Q: The target is ribosomal protein S18-alanine N-acetyltransferase from Ruoffia.

Target sequence: MDRIRPIIDDEPLWSRSDQSFSLRLAKAEDVPLFIELENDAYKGFHAWTQQDFEHDWFRNPYCVYILVEDTTDKEVVAMISGRFLAKGAHISHLLVREKYQNQRLGSKLLDLWIRLAEIEEVPIITLEVRESNTIAQNLYYGQNFKKHGIKENYYSDNKETAFLLKREMPNA

Starting minibinder: SATEELEREDRRLVRRLTAGLNRIYEEYPAVYEALEQNFDNPRIPRVDLSGFTDEDAVRQAREALRILERAWEVRRRM

Modelled complex:
């Protein structure tokens, strides 16, 4: 965890055409923003509520929330979040605001999470994804995540099946 | 200051929790997996330990959860 902050703070600007983006770790005052990002980026599937984000932020001492800002106006435009433990890293959210989609920010955030997992020397990255969300599944499969199981009734409110994906890290 | 005191207590609790989780991982990997779900889904209200009969495994898991709750109480005050 102590190794993550300097890496994020020192990450060079991400540039595309006439836009540039900077990274930072989230702070407590950003927590209300997470639901806004989810509502903008993602629809029709199992979404976390504001209370879910608050529970994770305040109850999960291993949580990591990485934000992408547009340098022009400091608007937060994307996020990857999850948690890092010595035995594995887990991705909870990978969100890109609608206006900024199709600029590969999601792929770059996933690449970043994989790089952090290498630096932290964790053996595995895990996540859950809805059975019906083939677009997200293909993004993860393209980064060497593999399905290793399912959990029926995983999303307690709607009982949708989750696919369990994992990426085994080199030398793990 | 009061904020610095809370931050020190938080770091102390997290170090204890991490050491406990690492021990559980080494000794009781299935119990570790059940505890790990507590960090991955905020809607799971309680870790389900009912399938585990090893008294030491359950005791260590409950201690880890107690430390986590204490850390949460500290963070609420920060």
């Amino acid at each position: 965890m102590d190794r993550i902050r300097p890496i994020i703070d020192d990450e060079p600007l991400w540039s595309r055409s006439d836009q540039s983006f900077s990274l930072r770790l989230a702070k407590a005052e950003d927590v209300p923003l997470f639901i806004e990002l989810e509502n903008d980026a993602y629809k029709g599937f199992h979404a976390w509520t504001q209370q879910d984000f608050e529970h994770d932020w305040f109850r999960n001492p291993y949580c990591v929330y990485i934000l992408v800002e547009d340098t022009t106006d400091k608007e937060v435009v994307a996020m990857i979040s999850g948690r890092f433990l010595a035995k594995g890293a887990h991705i909870s959210h990978l969100l890109v605001r609608e206006k900024y989609q199709n600029q590969r920010l999601g792929s770059k955030l996933l690449d970043l999470w994989i790089r952090l997992a290498e630096i932290e020397e964790v053996p595995i990255i895990t996540l859950e994804v809805r059975e019906s969300n083939t677009i997200a599944q293909n993004l993860y499969y393209g980064q060497n995540f593999k399905k290793h199981g399912i959990k029926e009734n995983y999303y307690s409110d709607n009982k949708e099946t989750a696919f369990l994906l994992k990426r085994e890290m080199p030398n793990a | 200051s009061a904020t610095e005191e809370l931050e020190r207590e938080d770091r102390r609790l997290v170090r204890r929790l991490t050491a406990g989780l690492n021990r559980i991982y080494e000794e009781y990997p299935a119990v570790y997996e059940a505890l790990e779900q507590n960090f991955d889904n905020p809607r799971i209200p309680r870790v389900d330990l009912s399938g585990f009969t090893d008294e030491d495994a359950v005791r260590q898991a409950r201690e880890a959860l107690r430390i986590l709750e204490r850390a949460w109480e500290v963070r609420r005050r920060m």

A: All the structures and changes in binding here are predictions, not measurements.

Q: How does the first round, P45I in the binder, turn out?

A: It ranks far worse than the starting design, which remains the baseline. The binder's P45 lies in a loop with no consistent target contact, and the mutant cannot be placed reliably on the target. Proline may help shape that loop, but the contacts don't explain the result.

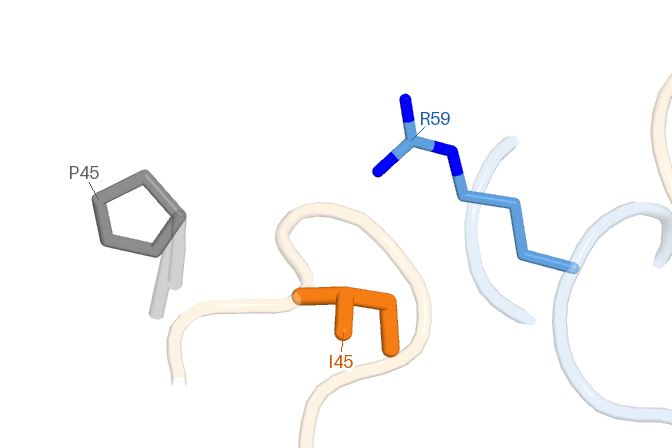
P45I overlaid on the baseline pose near target R59, with the old side chain gray, the new one orange and the target blue. In every panel, a dashed line is a polar contact in that particular model; a bond that most other predictions lack is treated as absent in the text.

Q: What about L21W, in helix 1?

A: Predicted affinity decreases sharply. The leucine rests against target Y62, while the tryptophan version has no dependable binding pose. Its large double ring may be too bulky for that spot.

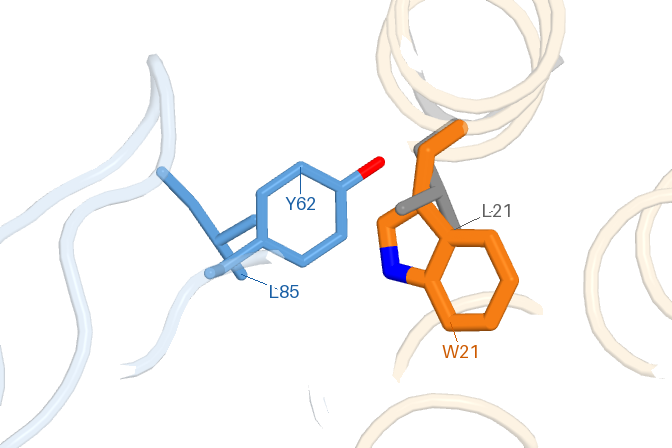
L21W with target Y62 and L85.

Q: And P42L, in the loop?

A: That ranks far worse. Proline sits against target W48 and D52, whereas leucine only grazes target R59 and N60. The binder shifts, so its L21 leaves target Y62 and its E36 loses both packing and a salt bridge with target R83. The compact, rigid proline probably helps seat the wider interface.

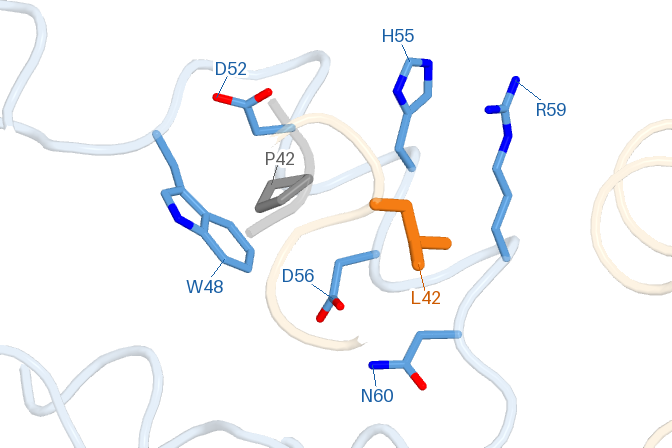
P42L with target W48, D52, R59 and N60.

Q: What does L17V+N41I do?

A: It brings a large decrease in predicted affinity. In the baseline, L17 on helix 1 leans on target Y62, and N41 in the loop brushes target Y154. No convincing complex emerges for the double mutant, so neither mutation can be singled out.

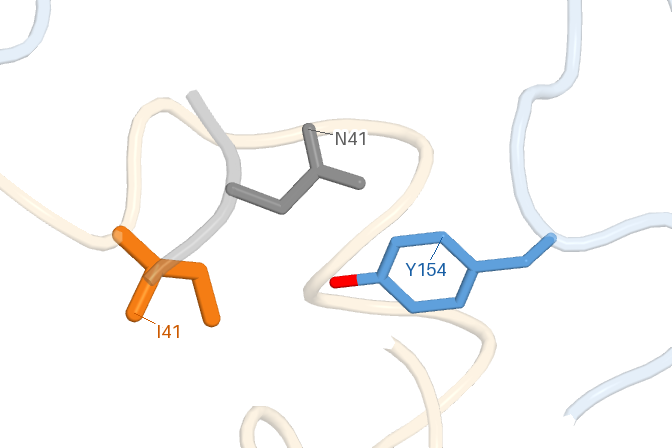
N41I superimposed on the baseline pose, beside target Y154.

Q: How about N41D+R75M?

A: This pair ranks far below the baseline, and its placement is uncertain. It adds a negative charge to the loop near target Y154 and removes a positive one from helix 3, where R75 lies against target P61. Either change could be responsible.

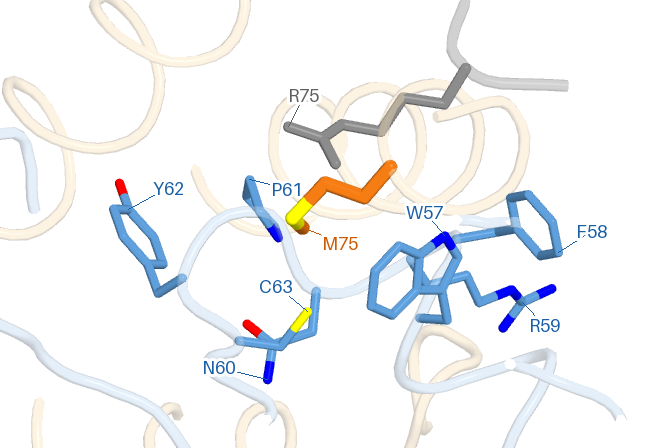
R75M overlaid on the baseline pose, along target residues W57 to C63.

Q: What happens with R43Y?

A: Predicted affinity decreases. This loop arginine lies along target D52, forms a salt bridge with it, and hydrogen bonds to the backbone of target A47. Tyrosine keeps no lasting contact, which suggests that this acidic spot suits a long, positively charged side chain.

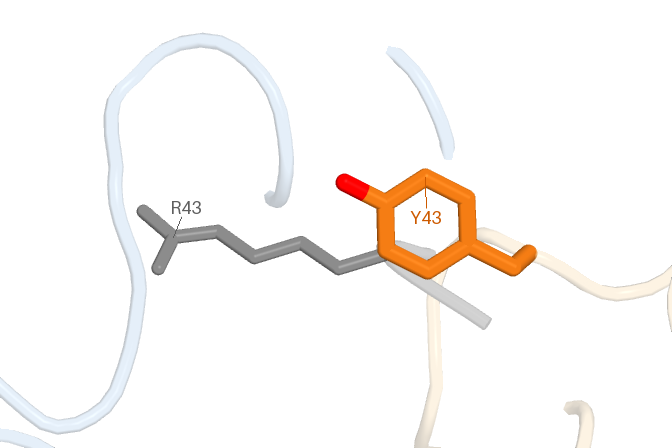
R43Y, with the baseline binder superimposed on the new pose.

Q: Where does L21F+W72H rank?

A: Worse than the baseline. Phenylalanine still meets target Y62. On helix 3, histidine keeps the tryptophan's contacts with target F58 and R59 and adds a hydrogen bond to the F58 backbone. However, the binder's F39 loses its backbone hydrogen bond to target N60. That loss may matter, though it can't be assigned to either mutation.

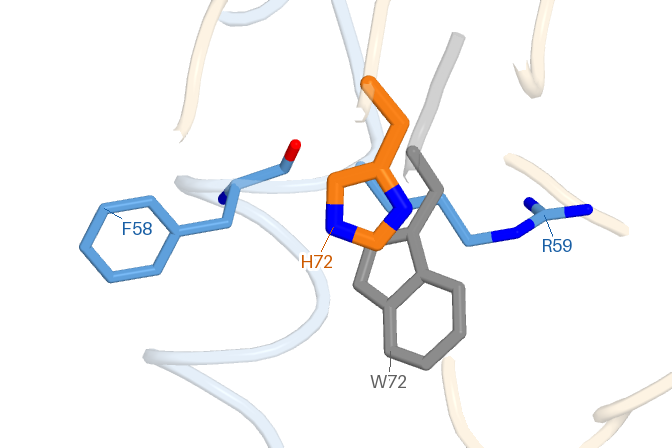
W72H with target F58 and R59.

Q: And D40A+R75P?

A: Predicted affinity decreases steeply, with no trustworthy pose. Alanine cannot make the salt bridge that D40, on helix 2, forms with target R83. Proline replaces an arginine that touches target P61, and it tends to disrupt helices. Both are plausible costs.

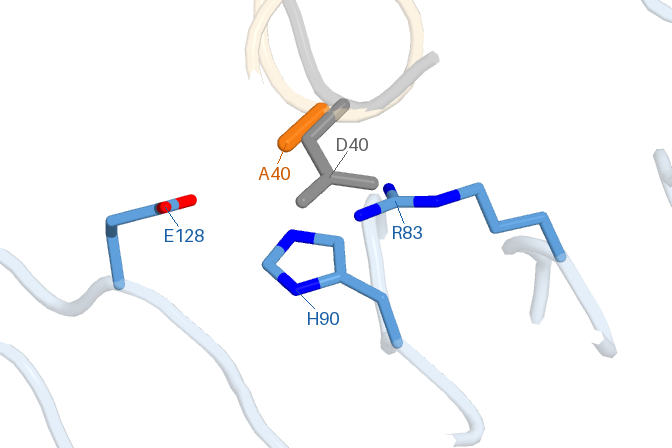
D40A with target R83, H90 and E128.

Q: What comes of E36W, in helix 2?

A: It ranks worse. Glutamate forms a salt bridge with target R83. Tryptophan makes a backbone hydrogen bond to that arginine and spreads over it and target L85, G88, A89 and H90, while the backbone bond from binder F39 to target N60 disappears. The broader contact apparently doesn't repay the polar interactions lost.

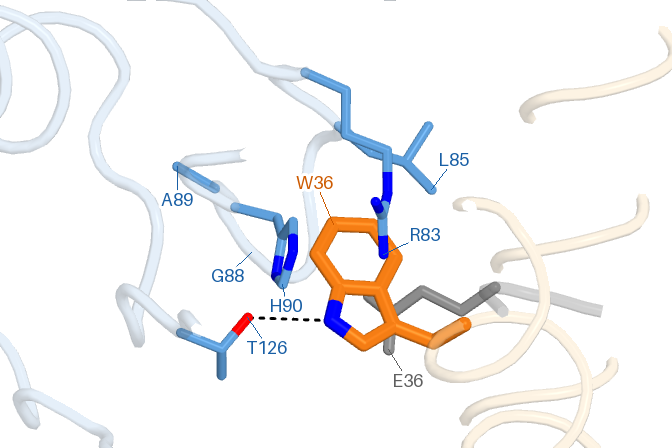
E36W with target R83, L85, G88, A89 and H90.

Q: How does D40P fare?

A: It ranks far worse. Aspartate pairs with target R83 and touches target H90, but proline meets target N60 instead. Elsewhere, binder F39 loses its backbone bond to N60, and binder R43 and W72 stop packing against target D52 and F58, respectively. Losses this widespread suggest that proline distorts helix 2 as well as removing a charge.

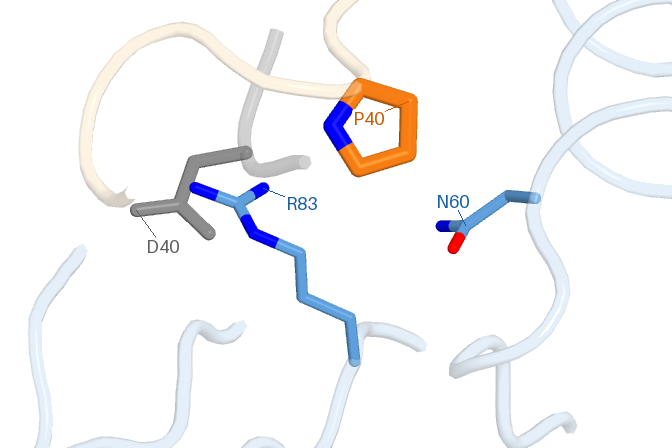
D40P near target N60 and R83, with the baseline binder overlaid on the new pose.

Q: What about D10Y, in helix 1?

A: Predicted affinity increases, and this becomes the baseline. Aspartate has no stable partner on the target, whereas tyrosine reaches target P61. The binder's R75 also gains contact with target F58 and a hydrogen bond to the backbone of target W57. Aromatic rings often sit well against proline, though removing the negative charge could also contribute.

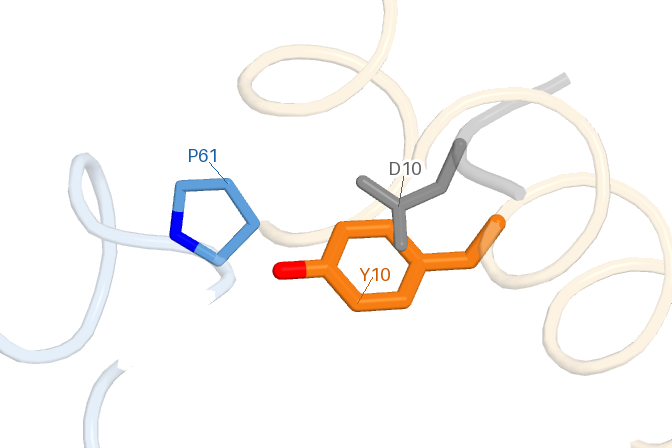
D10Y with target P61.

Q: And Y10H at the same position?

A: The ranking is about the same, so the baseline keeps tyrosine. Histidine only skims target P61, yet does about as well. Close packing there may therefore matter less than replacing the aspartate with a largely neutral residue.

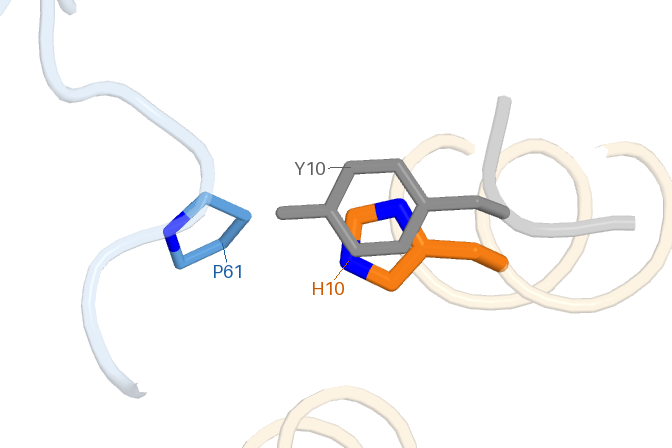
Y10H beside target P61.

Q: What does Y25A+P45I give?

A: It ranks better, and both mutations join D10Y in the baseline. On helix 1, alanine still touches target K87, as tyrosine does. Isoleucine lightly brushes target R59, and the binder's nearby P42 gains a backbone hydrogen bond to target H55, perhaps because the loop settles differently. P45I alone ranks far worse in the starting design, so its effect seems to depend on the surrounding sequence. Y25A has no separate comparison, and the gain belongs to the pair.

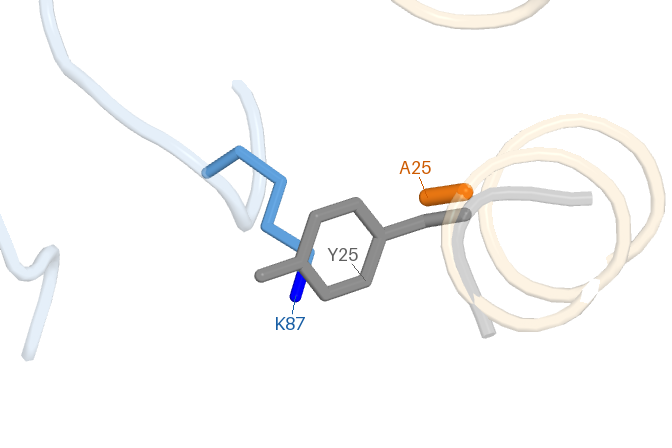
Y25A with target K87.

Q: How does L17Y+L21Y compare with that baseline?

A: Its predicted affinity decreases. Both leucines contact target Y62. The new Y17 still does, but Y21 merely grazes target L85. Helix 1 also loses V14's contact and T18's backbone hydrogen bond with target Y62, along with A25's contact with target K87. New salt bridges from binder E33 and E36 to that lysine don't make up the difference. The larger rings may be pushing helix 1 out of place.

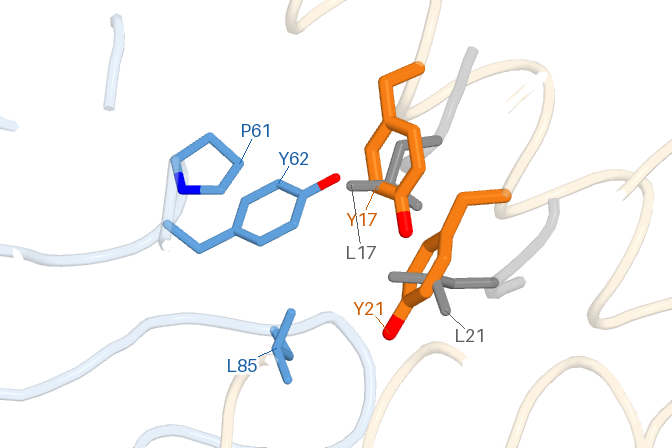
L17Y+L21Y with target P61, Y62 and L85.

Q: What is the effect of D40I?

A: The design ranks worse. Isoleucine touches target R83 but cannot pair with its charge, and the contact with target H90 goes. Binder E36 also stops packing against that arginine, while binder P42 trades packing against target H55 for D56. Every replacement for D40 ranks lower, consistent with a need for its negative charge.

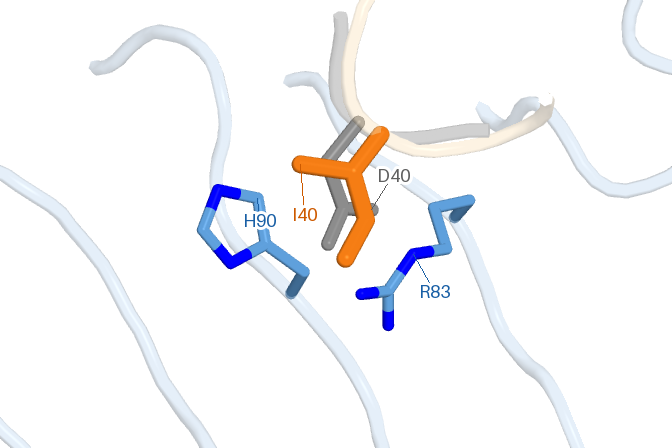
D40I with target R83 and H90.

Q: And W72L, in helix 3?

A: Predicted affinity is essentially unchanged, and tryptophan stays in the baseline. Leucine keeps the contact with target R59 but not F58. Binder E69 gains a salt bridge to target R59, although binder R76 brings a like charge close to it. Binder Y10 and R75 lose their contacts with target P61 and F58, respectively. The gains and losses may roughly cancel.

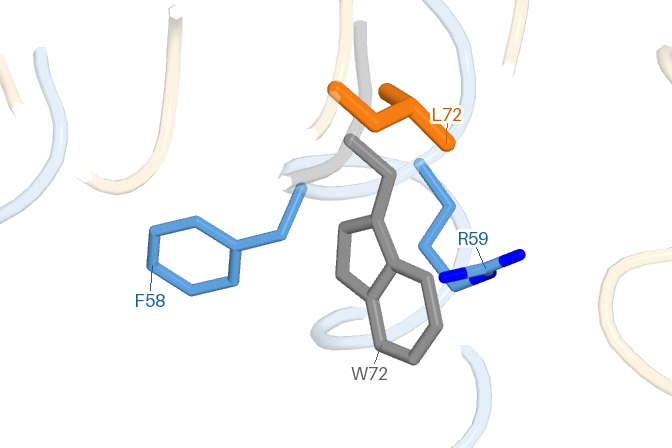
W72L with target F58 and R59.

Q: How does Y32D, in helix 2, turn out?

A: It ranks worse. Tyrosine lies against target K87, and aspartate forms a salt bridge with it instead, as does binder E36. Binder I45 gains a backbone hydrogen bond to target R59, but binder A25 loses touch with the lysine. An exposed salt bridge competes with water, so it may be worth less here than a ring covering the lysine's hydrocarbon stem.

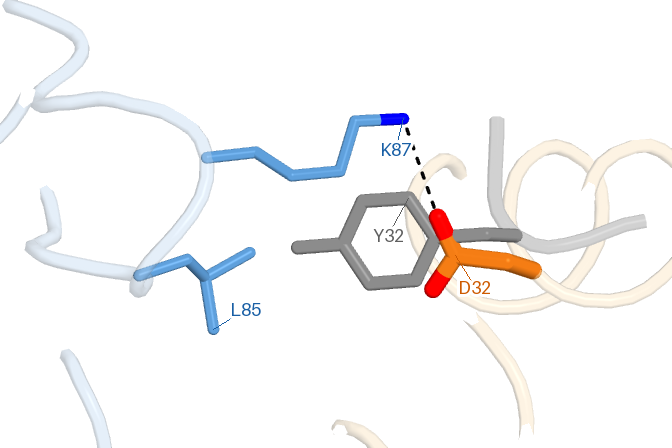
Y32D with target L85 and K87.

Q: What about F39V+P42Y?

A: There is a large decrease in predicted affinity, and no reliable pose. In the baseline, F39 on helix 2 nestles among target N60, Y62 and L85, and P42 fits against target W48, D52 and H55. Valine may underfill the first site and tyrosine may crowd the second, but their effects can't be separated.

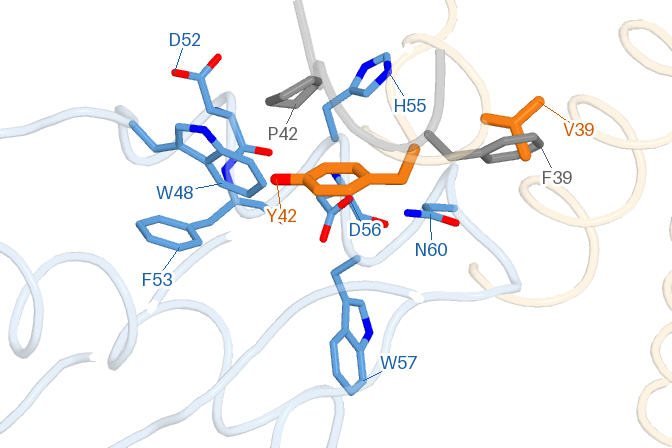
F39V+P42Y overlaid on the baseline pose, with target W48, D52, H55 and N60.

Q: Which design ranks best overall?

A: The one carrying D10Y+Y25A+P45I. It ranks far better than the start, and its interface is predicted with confidence.

Its sequence is: SATEELEREYRRLVRRLTAGLNRIAEEYPAVYEALEQNFDNPRIIRVDLSGFTDEDAVRQAREALRILERAWEVRRRM

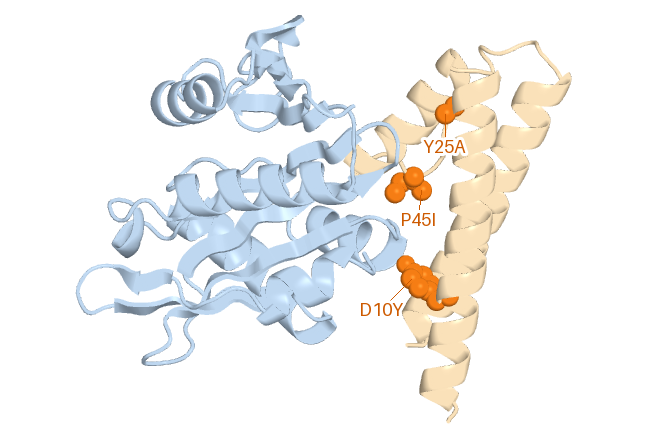
The whole final complex, with the target pale blue, the binder pale orange and the side chains that differ from the start as orange spheres.

Q: So what does this target want from a binder?

A: The predictions favor a mostly nonpolar surface around target P61 and Y62, supplied by binder V14, L17, L21, F39 and L68, with hydrogen bonds from T18 and the F39 backbone. Beside it, binder position 10 does better with tyrosine or histidine than with aspartate, and position 72 accepts tryptophan or leucine against target R59.

Around that patch, they favor acidic residues at binder positions 36 and 40 facing target R83, arginine at 43 facing target D52, and proline at 42 against target W48 and H55. Target K87 is better served by tyrosine at binder position 32 than by an opposite charge. Alanine at 25 and isoleucine at 45 are favored together, with Y10 present.

The predictions argue against bulky aromatic rings at binder position 21, proline introduced into the contacting helices, and giving up the salt bridges to target R83 or D52, even for a side chain that covers more surface.